Q: The target is a type II toxin-antitoxin system RelE/ParE family toxin, with this sequence: MTYRLEFTARSKAQLGKLPKNAQVRLAERIAALADDPRPPGSRKIKGHSDCYRIRWGDYRIVYTIVDKDLVVLVVCAGHRREVYERLASMEPTIRQLRREELD

The starting nanobody, numbered sequentially, is: QVQLQESGGGLVQAGGSLRLSCAASGIVIRNSIMAWYRQTPGKQRERIAIIASWLPALYVDSVKGRFTISRDDAKNTMYLQMNSLIPEDTAVYYCNLKNFKRGRETNFWGRGTQVTVSS

Modelled complex:
Amino acid sequence: MTYRLEFTARSKAQLGKLPKNAQVRLAERIAALADDPRPPGSRKIKGHSDCYRIRWGDYRIVYTIVDKDLVVLVVCAGHRREVYERLASMEPTIRQLRREELD
Amino acid sequence: QVQLQESGGGLVQAGGSLRLSCAASGIVIRNSIMAWYRQTPGKQRERIAIIASWLPALYVDSVKGRFTISRDDAKNTMYLQMNSLIPEDTAVYYCNLKNFKRGRETNFWGRGTQVTVSS
């Protein structure tokens, strides 16, 4: 079963600002989410619209899973010190985007 | 099942241009990481450009500004536009597609296409 990978414009921009090796290594981990959206090393983030994170080094990718539509939506990326603050500010946007995928 | 077919290679004079294509079959490229590699005799295969739908195109310094990687998901095809070619670009160019199943990376390769740049 294969999930569709979707990205907010913000998450793509954030990924593009990371060091090149981090961009490639995180991109590989993102690609794997299409096959398994909850891989070993993923962690569910409490208090957010079904959000998970994967990591490489000090960098994180935060995504949400819409199982009904087989979608993984990447919502933000960044250094571990920044990414959770970004997520908190994005919760209304994430809920809207999840609603749109359900349709 | 999965096949990658390169085309567009050949002989070109220095300063010229070529466009390589890599048509994929048996897999949809939308979720895959794709790259162009090149190899000269006696050296290791070098990744020169990489692309995915969520990754800005990345290049090694030796081709940055002269080569452009792109993809057309509707045609299931990746491209490499090579401009301002120099003899040092002479190599076999390989298409690579990286896919993931159950956390396991699988690489698919084309047969390669020769690019020869004469002075």
């Amino acid at each position: 079963m294969t999930y569709r990978l979707e990205f907010t414009a913000r998450s793509k921009a954030q990924l593009g600002k990371l060091p090149k090796n981090a961009q490639v290594r995180l991109a590989e981990r993102i690609a794997a989410l299409a096959d398994d959206p909850r891989p070993p090393g993923s962690r569910k983030i409490k208090g957010h619209s079904d959000c998970y994170r994967i990591r490489w080094g000090d960098y994180r990718i935060v995504y949400t899973i819409v199982d009904k539509d087989l979608v993984v939506l990447v919502v933000c990326a960044g250094h571990r010190r920044e990414v959770y603050e970004r997520l908190a500010s994005m919760e209304p946007t994430i809920r809207q985007l999840r609603r749109e995928e359900l349709d | 099942q999965v096949q990658l077919q390169e085309s567009g290679g050949g002989l070109v004079q220095a300063g010229g241009s070529l466009r390589l294509s890599c048509a994929a079959s048996g897999i949809v490229i939308r979720n895959s990481i794709m790259a162009w590699y090149r190899q000269t005799p006696g050296k290791q295969r070098e990744r020169i450009a990489i692309i995915a739908s969520w990754l800005p195109a990345l290049y090694v310094d030796s081709v940055k500004g002269r080569f452009t990687i792109s993809r057309d998901d509707a045609k299931n095809t990746m491209y490499l536009q090579m401009n301002s070619l120099i003899p040092e670009d002479t190599a076999v160019y390989y298409c690579n597609l990286k896919n993931f199943k159950r956390g396991r990376e699988t690489n698919f390769w084309g047969r390669g296409t020769q690019v020869t740049v004469s002075s």

A: All structures and binding outcomes here are predictions, with no experimental measurements behind them.

Q: What does S53T do in the nanobody's CDR2?

A: Predicted binding is essentially unchanged. Serine and threonine both only graze target K12, so the extra methyl group seems to add little. The starting sequence remains the working design.

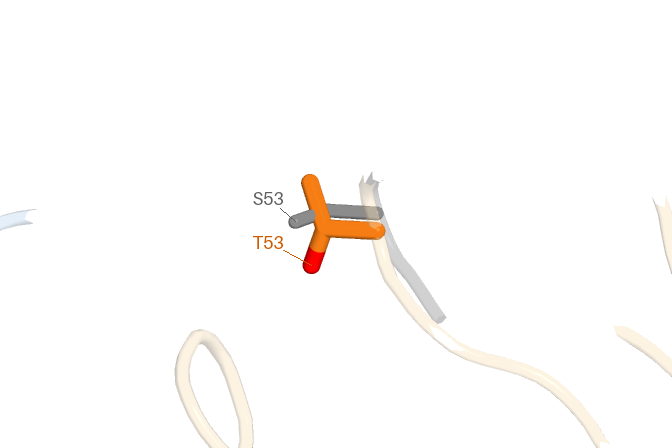
S53T, with the old side chain gray and the new orange; target residues, blue elsewhere, are too distant to appear. The close-ups each come from a single predicted structure, whose polar contacts are dashed; the description keeps to bonds found in a majority of the models.

Q: What about I33F in CDR1 with L55F in CDR2?

A: The pair is predicted to weaken binding. I33 rests on the target's helical A27, E28 and A31, and L55 on target Q23 and A27. The rings may be too bulky, but the variant's placement is uncertain, and neither mutation can be singled out.

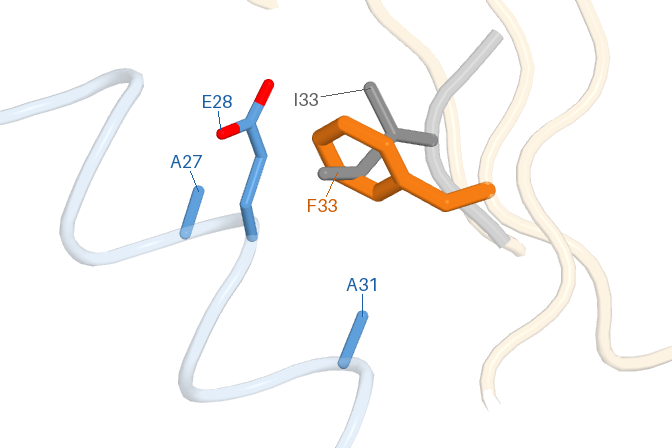
I33F beside target A27, E28 and A31.

Q: And I50L in CDR2 with F100K in CDR3?

A: Predicted affinity decreases sharply, and no reliable pose emerges. I50 ordinarily meets target V24, while F100 covers target E28, A31 and A32. Lysine could pair with the glutamate but probably covers the alanines poorly; the reshaped side chain at 50 may also contribute.

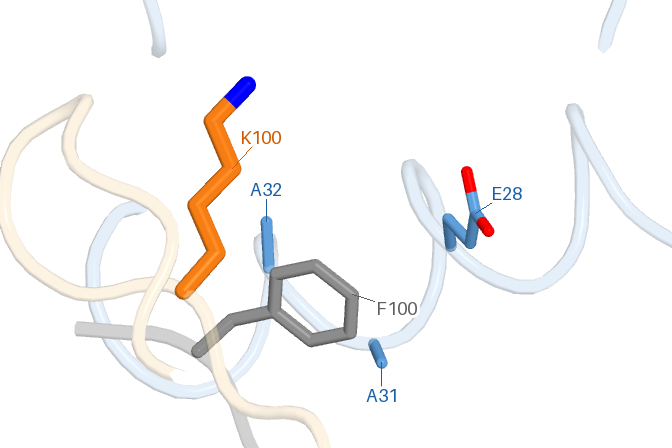
F100K near target E28, A31 and A32.

Q: How does I50R fare alone?

A: It is expected to reduce affinity. The new contacts are uncertain, but a long, charged arginine seems a poor replacement for isoleucine against hydrophobic target V24.

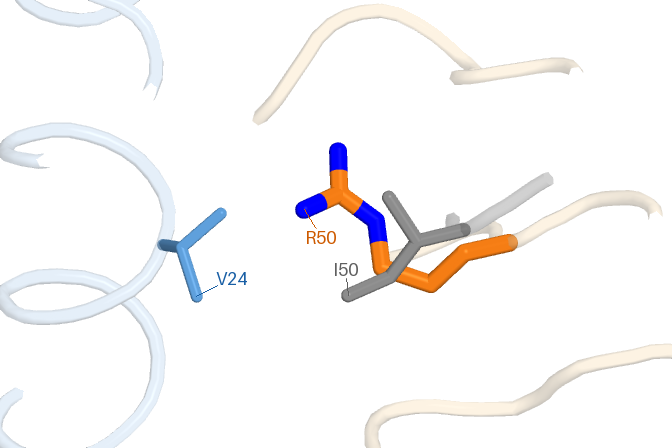
I50R next to target V24.

Q: Suppose I33F comes with R102K in CDR3?

A: Predicted binding is reduced, with no dependable pose. R102 hydrogen-bonds to target D35 through its backbone, which lysine could also do. Suspicion therefore falls on I33F crowding the target helix, though it is never tested alone.

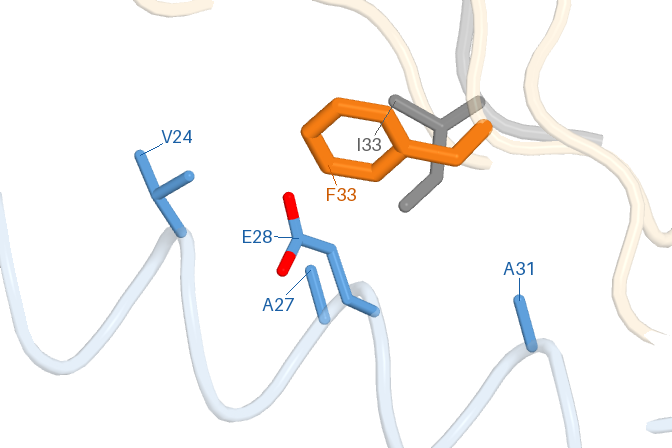
I33F with target V24, A27, E28 and A31.

Q: What happens with S53N and W54F in CDR2?

A: Predicted affinity stays about level, and neither is kept. Phenylalanine covers the same hydrophobic patch as tryptophan: target L5, F7, A27, I30 and A31. Binder N53 has no stable partner, while L55 picks up target L15. The smaller ring appears sufficient.

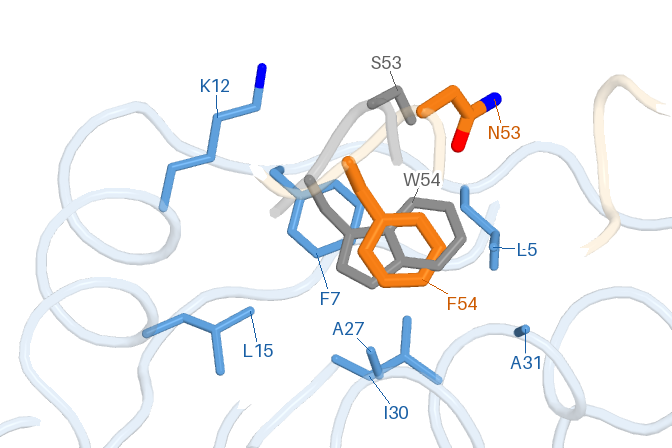
W54F and S53N around target L5, F7, K12, L15, A27, I30 and A31.

Q: Does R30W in CDR1 change anything?

A: It leaves predicted binding much the same. The arginine has no lasting contact, and tryptophan leans on R4 in the target's strand, apparently too little to matter. The working design stands.

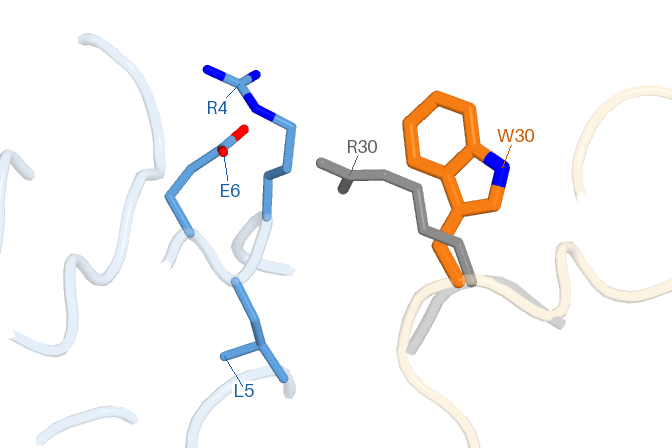
R30W alongside target R4, L5 and E6.

Q: What of N31P, P56L and F100V, spanning the three CDRs?

A: They are predicted to weaken binding greatly. Originally, N31 skims the target around L5 and A34, P56 meets target G16, and F100 covers the helix. Shifting prolines could reshape the loops, and valine offers less surface, but without a trustworthy pose the cause stays open.

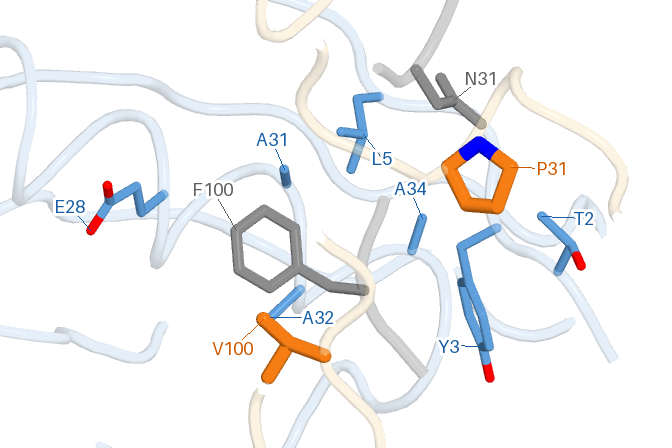
F100V and N31P near target L5, E28, A31, A32 and A34.

Q: How about W54F, L55W and L58I, all in CDR2?

A: This combination is predicted to strengthen binding and becomes the working design. F54 holds target L5 and F7. W55 retains target Q23 and A27, adding L15 and a hydrogen bond to Q23. I58 extends from target K20 to Q23 and V24. Broader coverage plausibly helps, though the mutations share the credit.

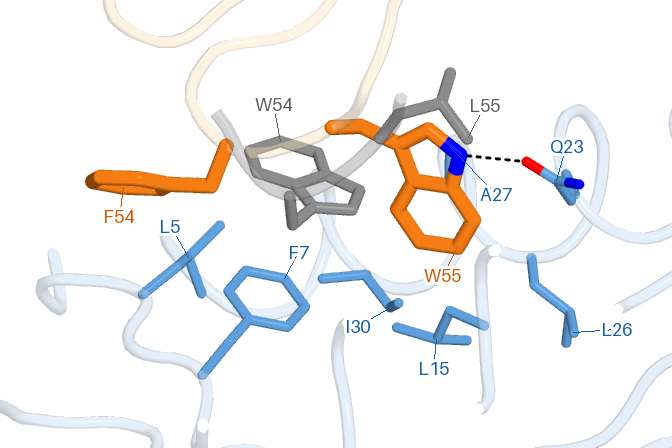
W54F and L55W among target L5, F7, L15, Q23 and A27.

Q: What does F100Q do to that design?

A: Predicted affinity decreases steeply, and the pose becomes uncertain. As a lone mutation, it suggests that the surface formed by target E28, A31 and A32 needs a hydrophobic ring more than a polar amide.

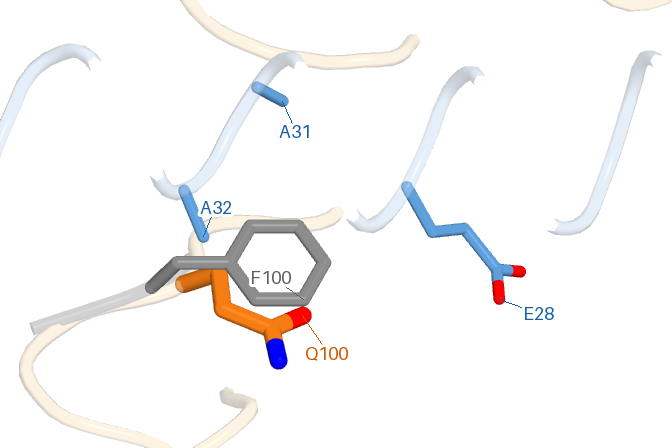
F100Q facing target E28, A31 and A32.

Q: And I33D with Y59F in CDR2?

A: Predicted binding is greatly reduced, without a convincing pose. Aspartate would put negative charge beside target E28 and against A27 and A31, a likely mismatch. Y59 only brushes target K20, but losing its hydroxyl may also count.

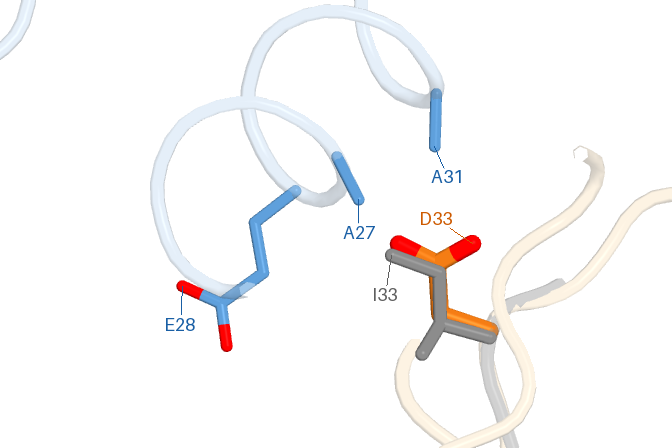
I33D, overlaid on the earlier pose, with target A27, E28 and A31.

Q: What comes of A52S in CDR2 and K101R in CDR3?

A: Together they are expected to enhance affinity, and both join the working design. Position 52 has no steady target contact either way, and arginine lies against target D35 as lysine does. Positive charge suits that acidic neighbor, but the contacts don't explain the gain.

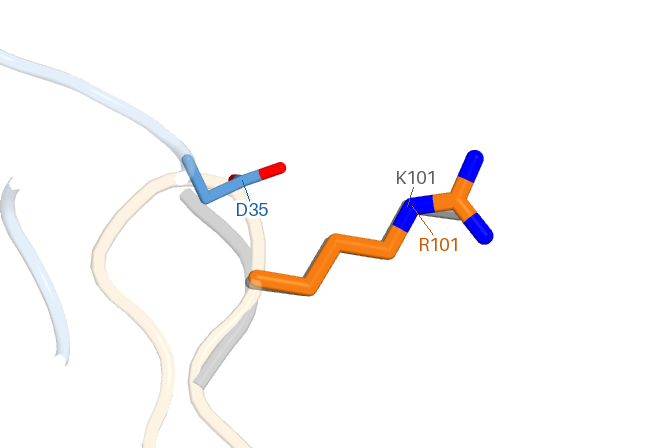
K101R beside target D35.

Q: What about K98R in CDR3?

A: Predicted affinity decreases, so lysine stays. Arginine preserves the salt bridge to target E28 and adds packing there, while binder E105 is no longer near that like charge. These seemingly favorable changes leave the loss unexplained.

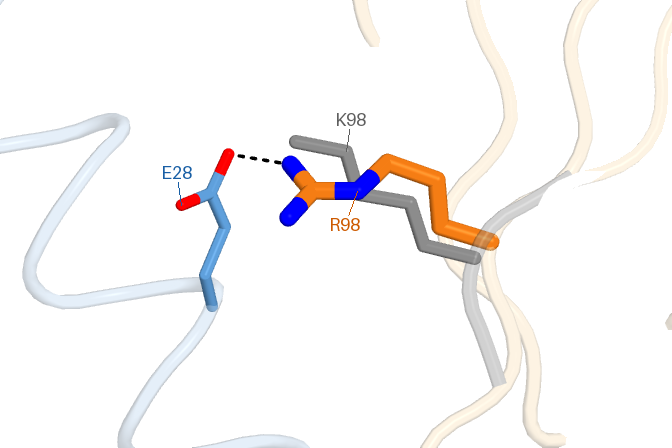
K98R next to target E28.

Q: Suppose W55L and I58L are combined with K98I?

A: A large reduction in affinity is expected. In the working design, W55 reaches target F7, K12 and L15 and hydrogen-bonds to Q23; leucine lacks that bond and the F7 and K12 contacts. L58 retains only target Q23, I98 cannot form the salt bridge to target E28, and Y59 loses its backbone hydrogen bond to target K20. Any of these could contribute.

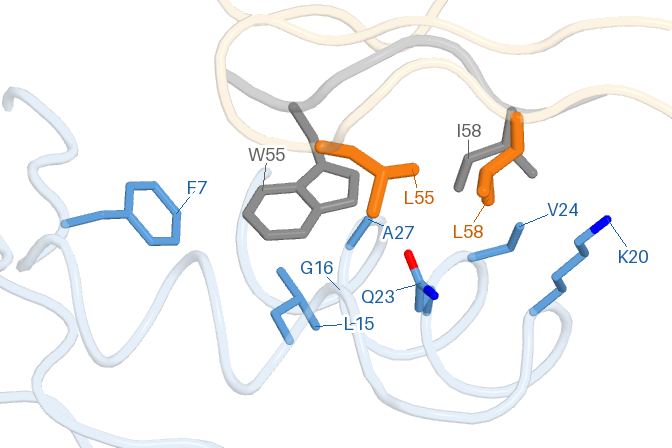
W55L and I58L with target F7, L15, K20, Q23, V24 and A27.

Q: How does I29P in CDR1 turn out?

A: Predicted binding is improved, and P29 is carried forward. Neither residue steadily touches the target, but binder N31 gains a hydrogen bond to the backbone of target A31, even as K98 loses its salt bridge. Proline may act indirectly by stiffening the loop.

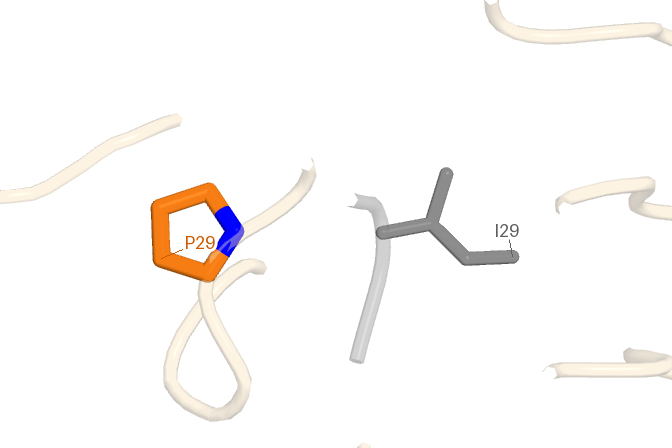
I29P, with the old binder overlaid on the new pose and no target residue close enough to show.

Q: And F54L?

A: It is predicted to weaken binding substantially. F54 now spans target L5, F7, A27, I30 and A31, whereas leucine reaches only L5 and F7. Binder W55 trades target K12 for A27 and I30, and I33 loses target A27. This patch seems to need an aromatic ring.

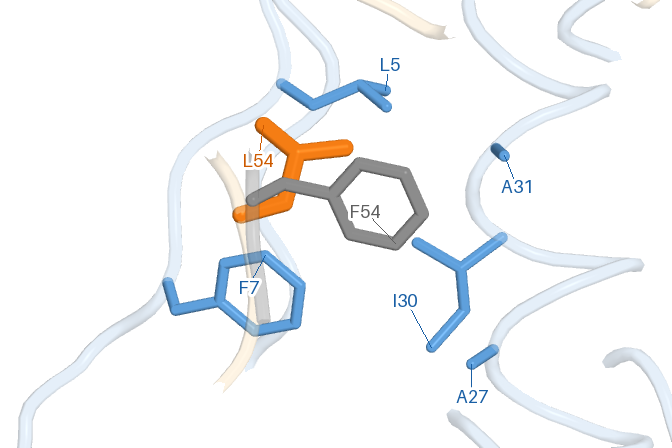
F54L amid target L5, F7, A27, I30 and A31.

Q: What do N31F, I58W and F100W do together?

A: They are expected to reduce affinity. F31 lies on target R4, L5 and A34 but forfeits asparagine's hydrogen bond. W58 keeps target V24 while losing K20 and Q23. W100 preserves phenylalanine's contacts, so the other mutations look likelier causes, though none is isolated.

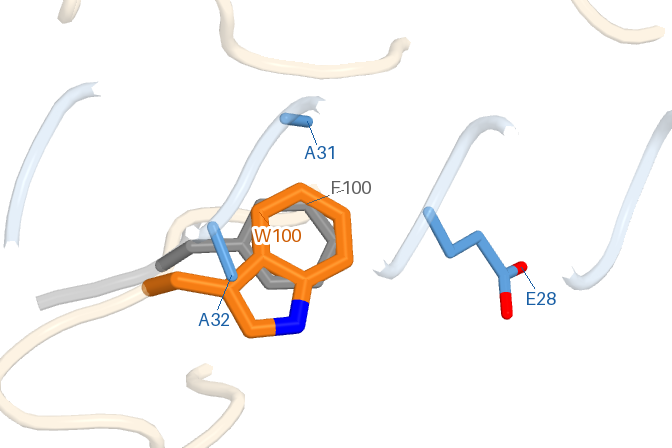
F100W against target E28, A31 and A32.

Q: What about W55L with F100H?

A: Predicted affinity decreases markedly. L55 touches target L15 and A27 but gives up F7, K12 and the hydrogen bond to Q23. The smaller, more polar H100 holds only target A32. Thinner coverage at both sites probably matters.

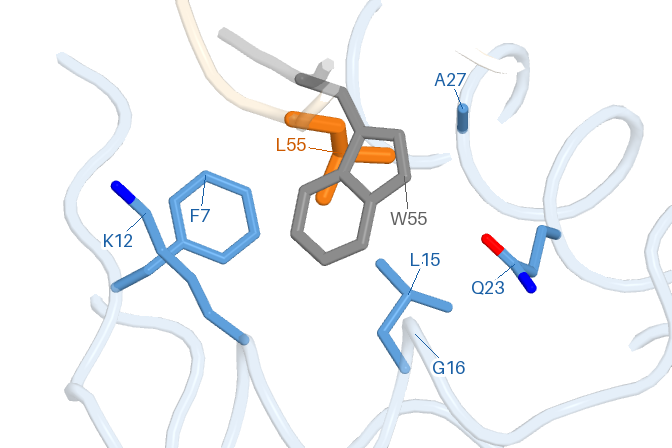
W55L near target F7, K12, L15, Q23 and A27.

Q: And R30Y?

A: Predicted affinity increases, and Y30 enters the working design. Where arginine has no steady partner, tyrosine nestles against target R4, L5 and A34 and hydrogen-bonds to the L5 backbone. Binder N31 gains packing on target A31, and K98 recovers its salt bridge to target E28. Tryptophan, in an earlier background, only engages target R4, so tyrosine's particular fit and hydrogen bond may be the difference.

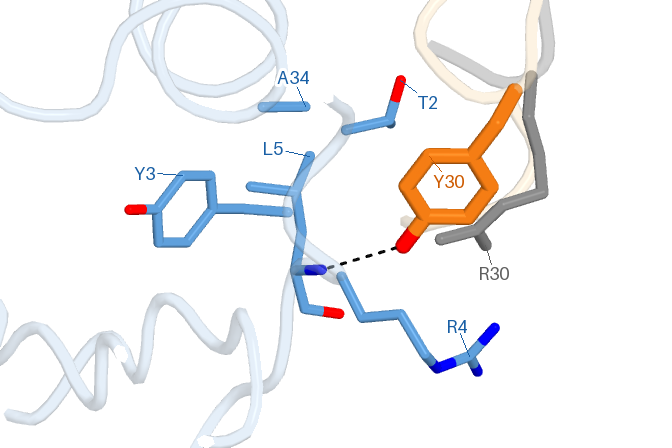
R30Y with target T2, Y3, R4, L5 and A34.

Q: Which design is best overall?

A: The one combining I29P, R30Y, A52S, W54F, L55W, L58I and K101R. Its predicted binding is greatly improved over the start, with a confidently modelled interface.

Its sequence is: QVQLQESGGGLVQAGGSLRLSCAASGIVPYNSIMAWYRQTPGKQRERIAIISSFWPAIYVDSVKGRFTISRDDAKNTMYLQMNSLIPEDTAVYYCNLKNFRRGRETNFWGRGTQVTVSS

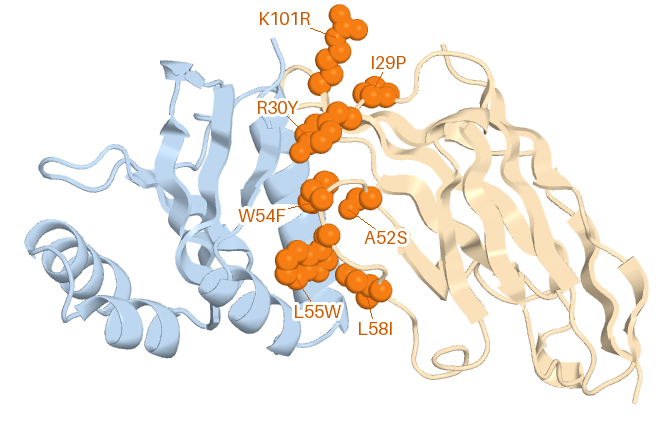
The final complex, with the target pale blue, the binder pale orange and the mutated side chains as orange spheres.

Q: What does this target want from a binder?

A: The predictions favor aromatic coverage of its strand and helices: phenylalanine or tryptophan at binder 54 over target L5, F7 and I30, tryptophan at 55 toward target L15 and Q23, and phenylalanine at 100 over target E28, A31 and A32. Isoleucines at 33, 50 and 58 suit the helical face from target K20 to A31. In CDR1, P29 appears to support Y30 and N31, which hydrogen-bond to the target backbone. K98 and R101 place positive charge near target E28 and D35.

The predictions argue against leucine at 54, glutamine at 100 and arginine at 50 or 98. On the weaker evidence of combined mutations, they also discourage bulk or negative charge at 33, leucine at 55, and smaller or charged side chains at 100.